# Mutating an antibody against PemK

The target was the growth inhibitor PemK from an Actinomycetes bacterium, or possibly one domain of it. Its site was a patch of strands and loops with a short stretch of helix, and the binder was an antibody Fv with a heavy chain (HC) and a light chain (LC). All structures and outcomes here were computed, and none was tested experimentally.

Target: MIPRTGEIWWVEYGQPHPQQPALQRPALVISPAEPETWSYENLVTIPFTKRNRNKFSEVQIDPSSDTGLSMTSWAQCELVRSMPSNSFLHRMGYIDSESWHRIRWTVQSFLDFD

Starting antibody: VH: QVQLVQSGAEVKKPGSSVKVSCKASGGTFDDLSISWVRQAPGQGLEWMGWIRFTVGSANYAQKFQGRVIITADESSNTAYMELNSLKSEDTAVYYCAKIKFIPDYGDEMRLAILFDIWGQGTMVTVSS VL: DIVLTQTPLSLPVSLGDQASISCRSSQSLLFSDGKSFLHWYLQKPGQSPKLLIYKVSDRFSGVPDRFSGSGSGTDFTLKISRVEAEDLGVYFCSQNLSASSLTFGAGTKLELK

The two are predicted to dock like this:
Amino acid sequence: MIPRTGEIWWVEYGQPHPQQPALQRPALVISPAEPETWSYENLVTIPFTKRNRNKFSEVQIDPSSDTGLSMTSWAQCELVRSMPSNSFLHRMGYIDSESWHRIRWTVQSFLDFD
Amino acid sequence: QVQLVQSGAEVKKPGSSVKVSCKASGGTFDDLSISWVRQAPGQGLEWMGWIRFTVGSANYAQKFQGRVIITADESSNTAYMELNSLKSEDTAVYYCAKIKFIPDYGDEMRLAILFDIWGQGTMVTVSS
Amino acid sequence: DIVLTQTPLSLPVSLGDQASISCRSSQSLLFSDGKSFLHWYLQKPGQSPKLLIYKVSDRFSGVPDRFSGSGSGTDFTLKISRVEAEDLGVYFCSQNLSASSLTFGAGTKLELK
Repeated sequence: MIPRTGEIWWVEYGQPHPQQPALQRPALVISPAEPETWSYENLVTIPFTKRNRNKFSEVQIDPSSDTGLSMTSWAQCELVRSMPSNSFLHRMGYIDSESWHRIRWTVQSFLDFD
Repeated sequence: QVQLVQSGAEVKKPGSSVKVSCKASGGTFDDLSISWVRQAPGQGLEWMGWIRFTVGSANYAQKFQGRVIITADESSNTAYMELNSLKSEDTAVYYCAKIKFIPDYGDEMRLAILFDIWGQGTMVTVSS
Repeated sequence: DIVLTQTPLSLPVSLGDQASISCRSSQSLLFSDGKSFLHWYLQKPGQSPKLLIYKVSDRFSGVPDRFSGSGSGTDFTLKISRVEAEDLGVYFCSQNLSASSLTFGAGTKLELK
């Protein structure tokens, strides 16, 4: 099964230099996981940070057993990014519906489609 | 209490292929990840690659790109490692190991990748 | 392409001795918070490897406290305060820089004199 919408995964976002540690983040999957309609090599993610930067583009997510987060995190909605399936390391959990709606609203507001 | 049981020893000729299986049992597997590591006689450990059963995609060590295929059957909790174009230098014990991920929420959020449970090993002998 | 260099390659001991095994990384494993992802495994004769120490100094479940790890950056040490017969075997250090860059040291064989 591919990573599904609303799941939170540890994702490897790349290695800036071959001799540096890879950049890894908890991230929310926002792309649809329609197995037969969509042949995905890549999935769309929103990475989390542990730093409160007090940005409107960042949505606070509290730790819980459902999310698998062990500390308060902020979804960096402006850093929406496509990642290949082999970058998904480990499933942590899934987002709650309240946080999902806040993230959706935030993403819509800065992508300026309406 | 998770156990990894591997397929039996194999004797192969140069130029052929080998496919080693690794079955996980004794636990509930909602996100199983298996790594393959080999050890030539009298030598150290050499990481080959790993796979997430949920995603079905593998990550490979550069040395083995193009020669090794790692797959998984989620329904049977079984991982496979296939090594092609065998040479005598491929004579080794091939281990599967379960990955344990340990998140670290330091300044650089990152994931430790550990091999906490190992299979018994599968001896593959490549000889004429 | 991180190379882990272990010294010595062979360490003859008597039971009850203190033992010390070195692992040196070709580049720093130091993260900005001072941590390093350097791990230790033991392979006893005729057995599969087993995890001993992770993240430099954390003992895995069931590992006796006579095993301790230390170090930072490029230099790491595994110590055994009092060697027992069950500690004999080959010790490997390991690191994970990325999901596609995992390496092991060549091993240090702990054996009786």

Numbering runs sequentially along each chain. Each mutant was compared with the baseline, the best design up to that point.

## 1. HC S57N + F101R

HC Ser57, in CDR-H2, only grazed target Ser85 and Asn86, while HC Phe101, in CDR-H3, rested against target Leu89 and His90. The double mutant ranked worse, and its binding mode was uncertain. Putting a charge against leucine may have been costly, but neither mutation was tested alone.

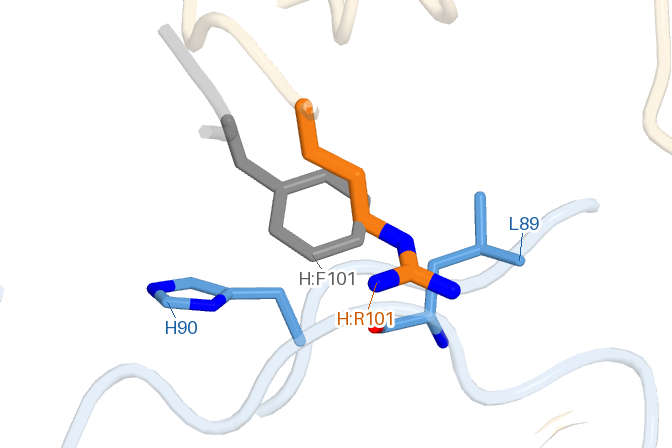
HC F101R beside target Leu89 and His90, with the old side chain gray, the new one orange and target residues blue. The close-ups each come from a single predicted structure, whose polar contacts are dashed; the text counts only contacts that most of the models share.

## 2. HC G106L

HC Gly106, in CDR-H3, lay just within reach of PemK's Lys50. Leucine here was predicted to impair binding. No reliable pose emerged, so the cause was unclear; the loop may have needed glycine's flexibility or small size.

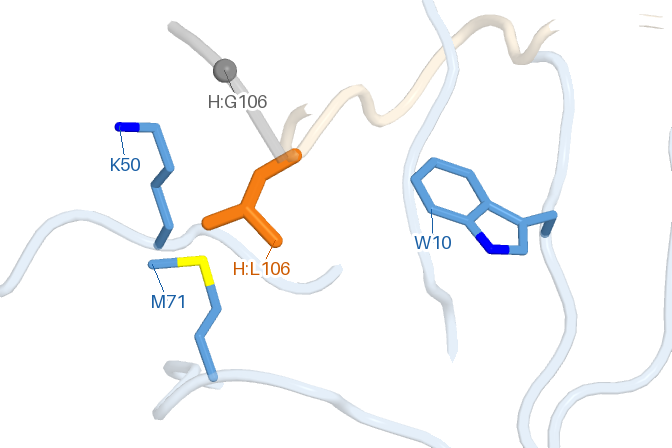
HC G106L overlaid on the baseline pose, near target Trp10, Lys50 and Met71.

## 3. HC N59Y

In CDR-H2, HC Asn59 hydrogen-bonded to the backbone of target Asn86. The tyrosine mutant scored below the baseline and could not be placed with confidence. A bulky ring was probably a poor substitute for a short amide that reached the target's main chain.

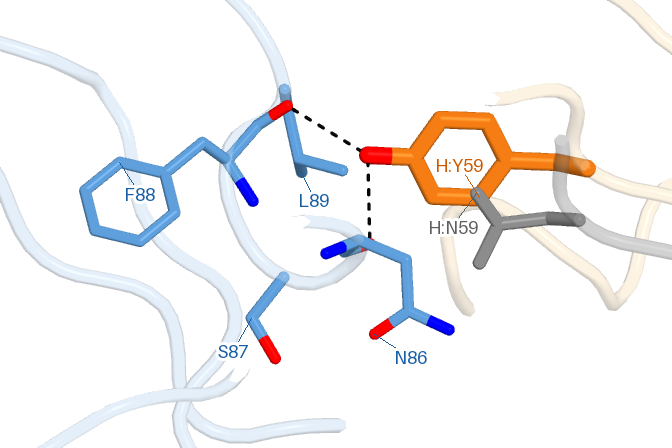
HC N59Y with target Asn86, Ser87, Phe88 and Leu89.

## 4. HC S57I

This mutation replaced HC Ser57, which brushed target Ser85 and Asn86, with a branched hydrophobic residue. It was predicted to be tolerated, without benefit, and was not kept. Ile57 leaned on Asn86, but HC Val55 lost contact with target Trp9, so one contact may simply have offset another.

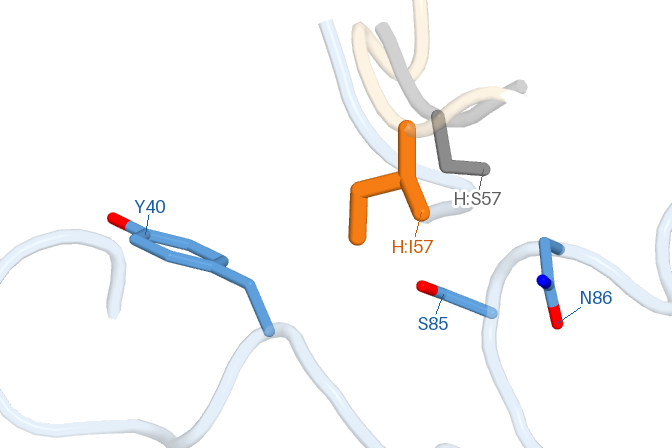
HC S57I with target Tyr40, Ser85 and Asn86.

## 5. LC A99G

LC Ala99, in CDR-L3, touched target Leu89 and used its backbone to hydrogen-bond with target Glu12. Glycine ranked about level, leaving the baseline unchanged. The hydrogen bond survived while the Leu89 contact disappeared, suggesting that alanine's methyl group contributed little.

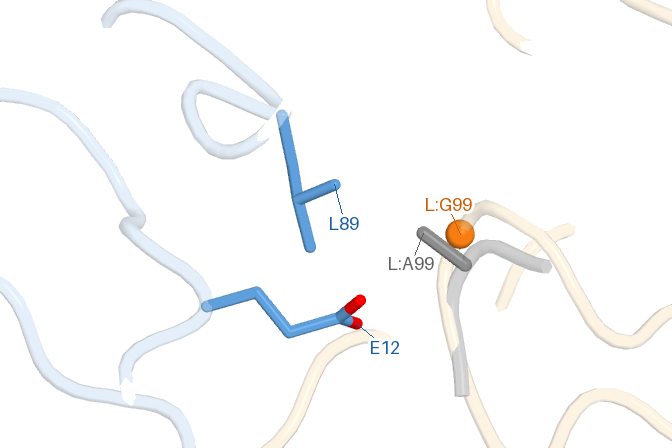
LC A99G with target Glu12 and Leu89.

## 6. HC R110H

HC Arg110, in CDR-H3, made only glancing contact with target Trp10 and Gln24. Histidine was predicted to improve binding greatly, and this mutant became the baseline.

His110 settled against target Ala22 and Gln24 and hydrogen-bonded to the Ala22 backbone. A compact polar ring probably suited this uncharged spot better than a long, flexible cation that had found no partner there.

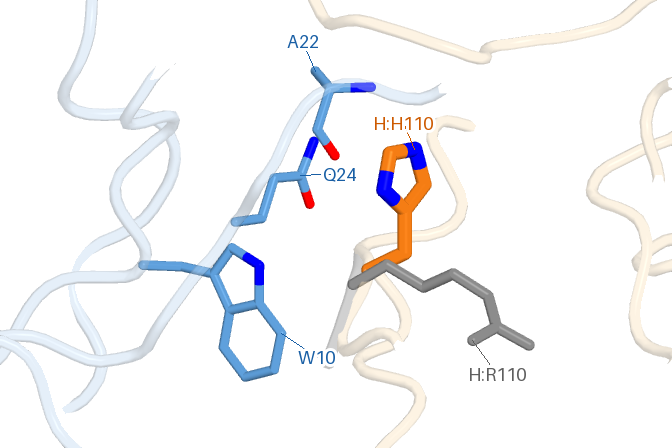
HC R110H with target Trp10, Ala22 and Gln24.

## 7. HC R52M

HC Arg52, in CDR-H2, lay against target Asn86 and Leu89 and donated a hydrogen bond to the Phe88 backbone. Methionine scored on a par with the baseline and was not adopted. It contacted target Trp9 and Leu89, while HC Asp31 traded a bond to the backbone of target Arg91 for a salt bridge with its side chain. Arginine's hydrogen bond appeared to be replaceable.

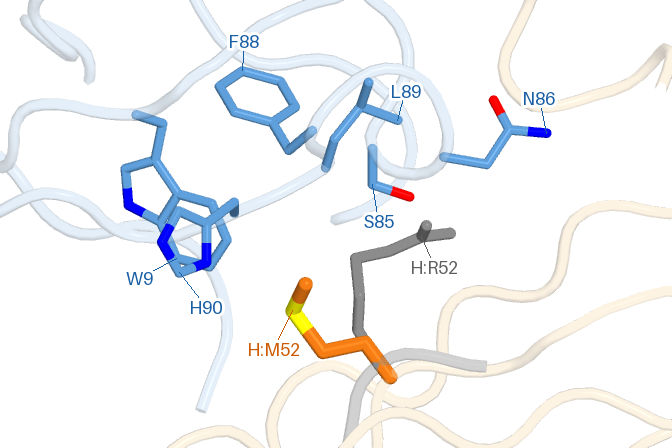
HC R52M with target Trp9, Asn86, Phe88 and Leu89.

## 8. HC T54S

In the current baseline, CDR-H2 residue Thr54 sat loosely near target Met1, Ile2, Trp9 and Arg91. Serine was expected to leave affinity essentially unchanged, so threonine stayed. Ser54 touched Met1 and formed main-chain hydrogen bonds with Met1 and Ile2. Chain ends are often mobile, which might explain why these extra bonds brought no gain.

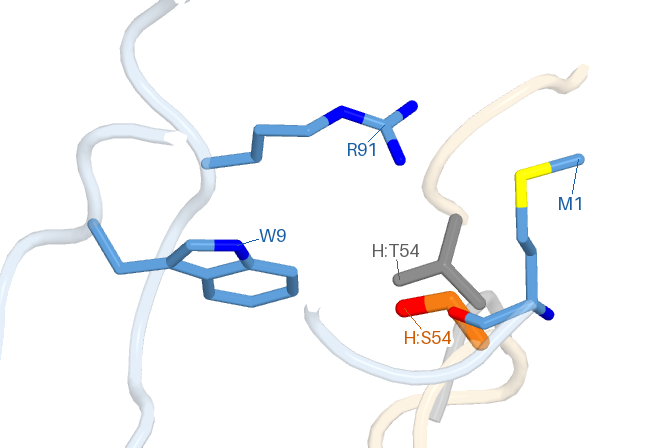
HC T54S with target Met1, Trp9 and Arg91.

## 9. LC S100G

LC Ser100, in CDR-L3, scarcely reached target Glu12. Glycine was predicted to be damaging. It made no consistent contact with PemK, but so small a loss hardly explained the result. Added flexibility may have loosened the loop.

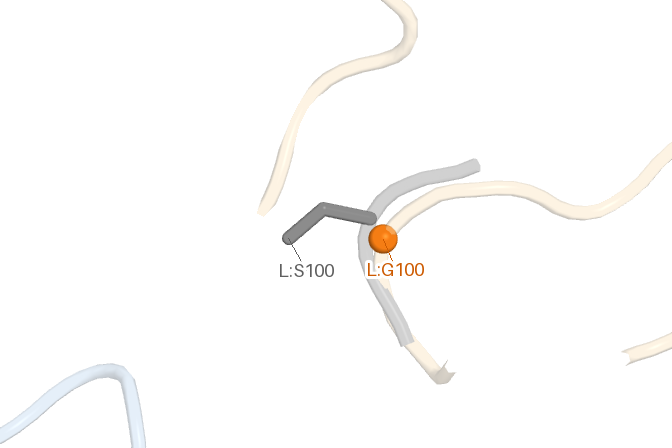
LC S100G, with no target residue close enough to be drawn.

## 10. HC R52I

Here isoleucine replaced HC Arg52, with its contacts to target Asn86, Phe88 and Leu89. The mutant ranked neither better nor worse, and the baseline stood. Ile52 retained only the Leu89 contact. Hydrogen bonds shifted nearby, and the salt bridge from HC Asp107 to target Lys50 was lost. As with methionine, a hydrophobic side chain seemed acceptable but offered no advantage.

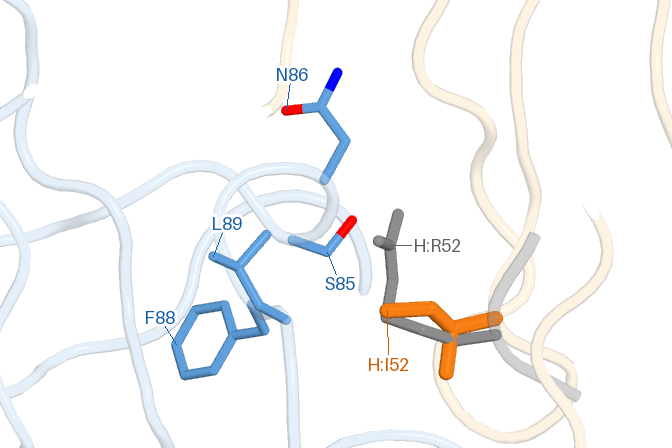
HC R52I with target Ser85, Asn86, Phe88 and Leu89.

## 11. HC L111N

HC Leu111, in CDR-H3, nestled against target Trp10 and Leu89, with its backbone hydrogen-bonded to target Gln24. Asparagine was expected to reduce affinity sharply, and no dependable pose was found. The two side chains are similar in size, so the likely problem was a polar amide pressed against a hydrophobic surface.

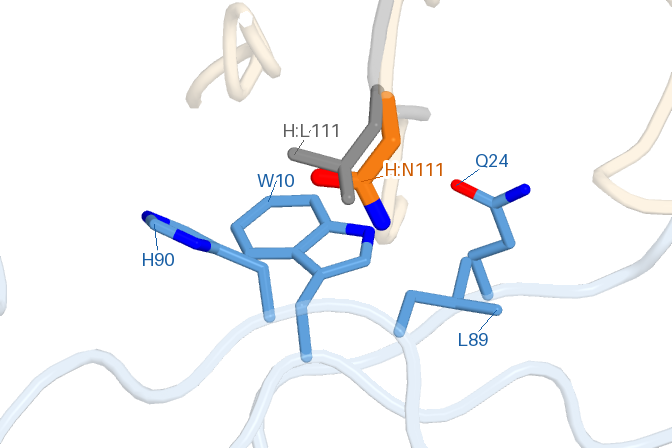
HC L111N overlaid on the baseline pose, near target Trp10, Gln24, Leu89 and His90.

## 12. LC F31R

LC Phe31, in CDR-L1, rested on target Pro21. The arginine mutant scored far below the baseline, with its position on PemK unresolved. Aromatic rings stack well on proline, and a flexible, charged side chain probably could not provide the same surface.

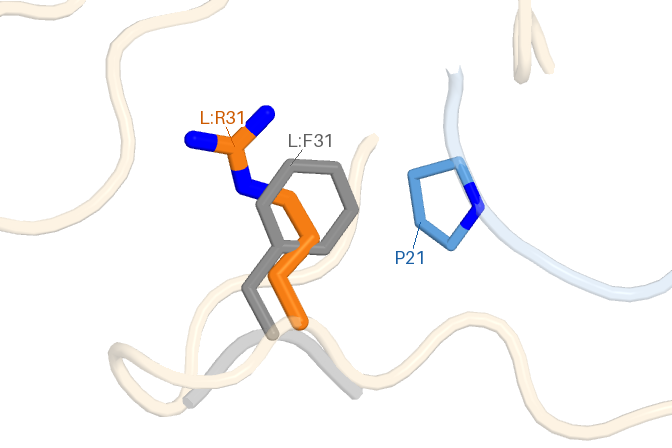
LC F31R with target Pro21.

## 13. HC F101H + LC S100I

HC Phe101 covered target Leu89 and His90, whereas LC Ser100 only skimmed target Glu12. Together, the mutations were predicted to impair binding severely, and the complex could not be modelled confidently. Histidine may have been too polar for Leu89, or isoleucine may have disturbed CDR-L3. Their effects could not be separated.

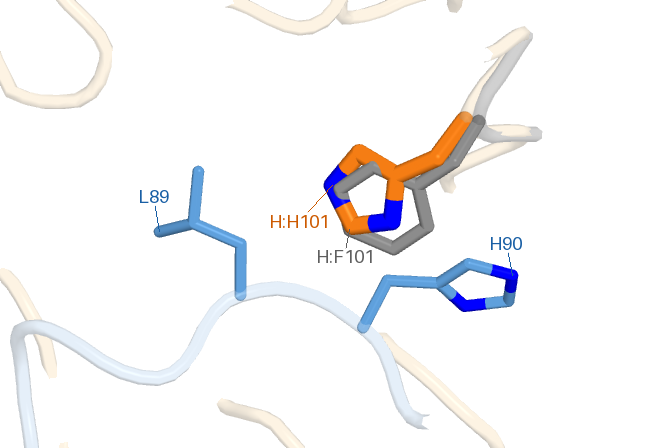
HC F101H overlaid on the baseline pose, near target Leu89 and His90.

## 14. HC D31N + LC L97F

HC Asp31, in CDR-H1, hydrogen-bonded to target His90 and the Arg91 backbone. LC Leu97, in CDR-L3, contacted target Gln20 and Pro21 and shared a main-chain hydrogen bond with Ala22. The pair was predicted to be advantageous, and both mutations entered the baseline.

Asn31 lay against His90 and kept the Arg91 bond. Phe97 preserved leucine's contacts and added target Gln19, while LC Gln27 gained a hydrogen bond to the backbone of target Pro18. The broader ring may have covered this loop better, although either mutation could have supplied the gain.

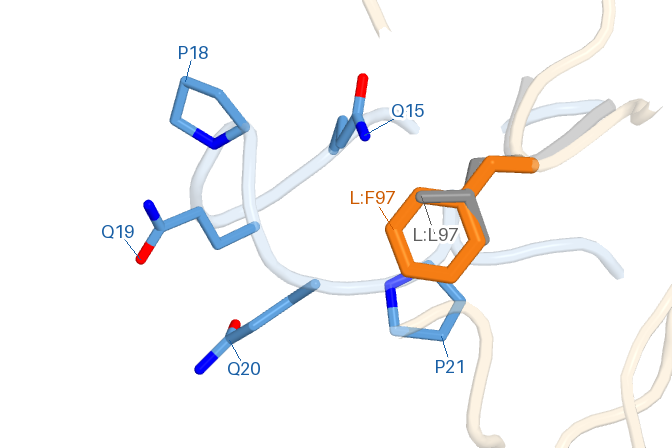
LC L97F with target Gln15, Pro18, Gln19, Gln20 and Pro21.

## 15. HC R52N

HC Arg52 still touched target Leu89 and hydrogen-bonded to the Phe88 backbone. Asparagine was expected to enhance affinity and was carried forward.

Asn52 gave up both contacts and sat against target Trp9. HC Asp30 now formed a salt bridge with target Arg91, HC Asn31 contacted the same arginine, and HC Thr54 bonded to the backbone of target Ile2. Methionine had also reached Trp9 without benefit, so that contact alone was no explanation. A short polar residue may have let the neighbouring loops settle more favorably.

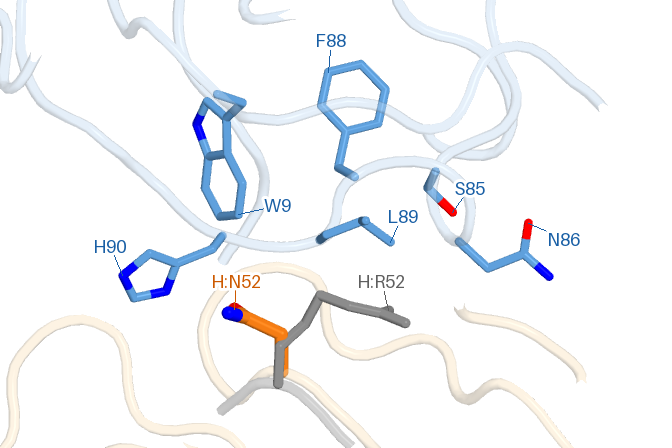
HC R52N with target Trp9, Asn86, Phe88 and Leu89.

## The resulting design

The best design carried HC D31N + R52N + R110H and LC L97F. It ranked far better than the starting antibody, and its interface was predicted with confidence.

Final antibody: VH: QVQLVQSGAEVKKPGSSVKVSCKASGGTFDNLSISWVRQAPGQGLEWMGWINFTVGSANYAQKFQGRVIITADESSNTAYMELNSLKSEDTAVYYCAKIKFIPDYGDEMHLAILFDIWGQGTMVTVSS VL: DIVLTQTPLSLPVSLGDQASISCRSSQSLLFSDGKSFLHWYLQKPGQSPKLLIYKVSDRFSGVPDRFSGSGSGTDFTLKISRVEAEDLGVYFCSQNFSASSLTFGAGTKLELK

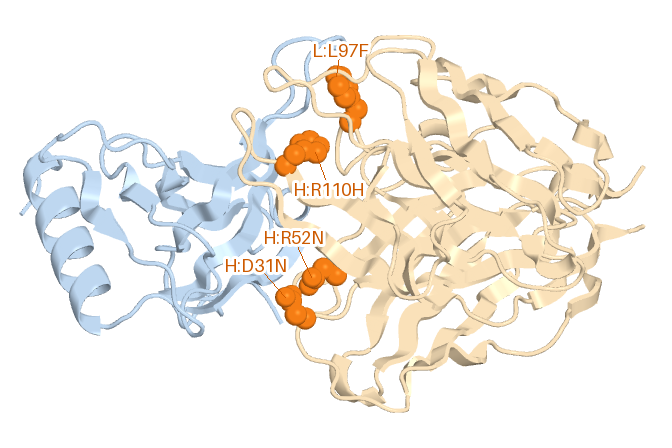
The whole complex, with PemK pale blue, the antibody pale orange and side chains that differ from the start shown as orange spheres.

## What PemK wants from a binder

The predictions favored hydrophobic cover for target Trp10 and Leu89. HC Leu111 contacted both, supported by HC Pro103, Tyr105 and Met109 on Trp10, and by HC Trp50 and Phe101 on Leu89. The target loop around Pro21 accommodated two aromatic rings: LC Phe31 and LC Phe97, the latter tested only alongside HC D31N.

Compact polar side chains were favored around these patches: histidine at HC 110 beside target Ala22 and Gln24, and asparagine at HC 52 and 59, beside target Trp9 and Asn86 respectively. HC Asp30 and Asp107 paired with target Arg91 and Lys50, though neither aspartate was mutated.

Above all, the predictions argued against a polar amide at HC 111 or arginine at LC 31. They also disfavored bulky replacements for HC Asn59 and Gly106, and glycine at LC 100. Both pairs that replaced HC Phe101 ranked worse, making it prudent to keep that ring.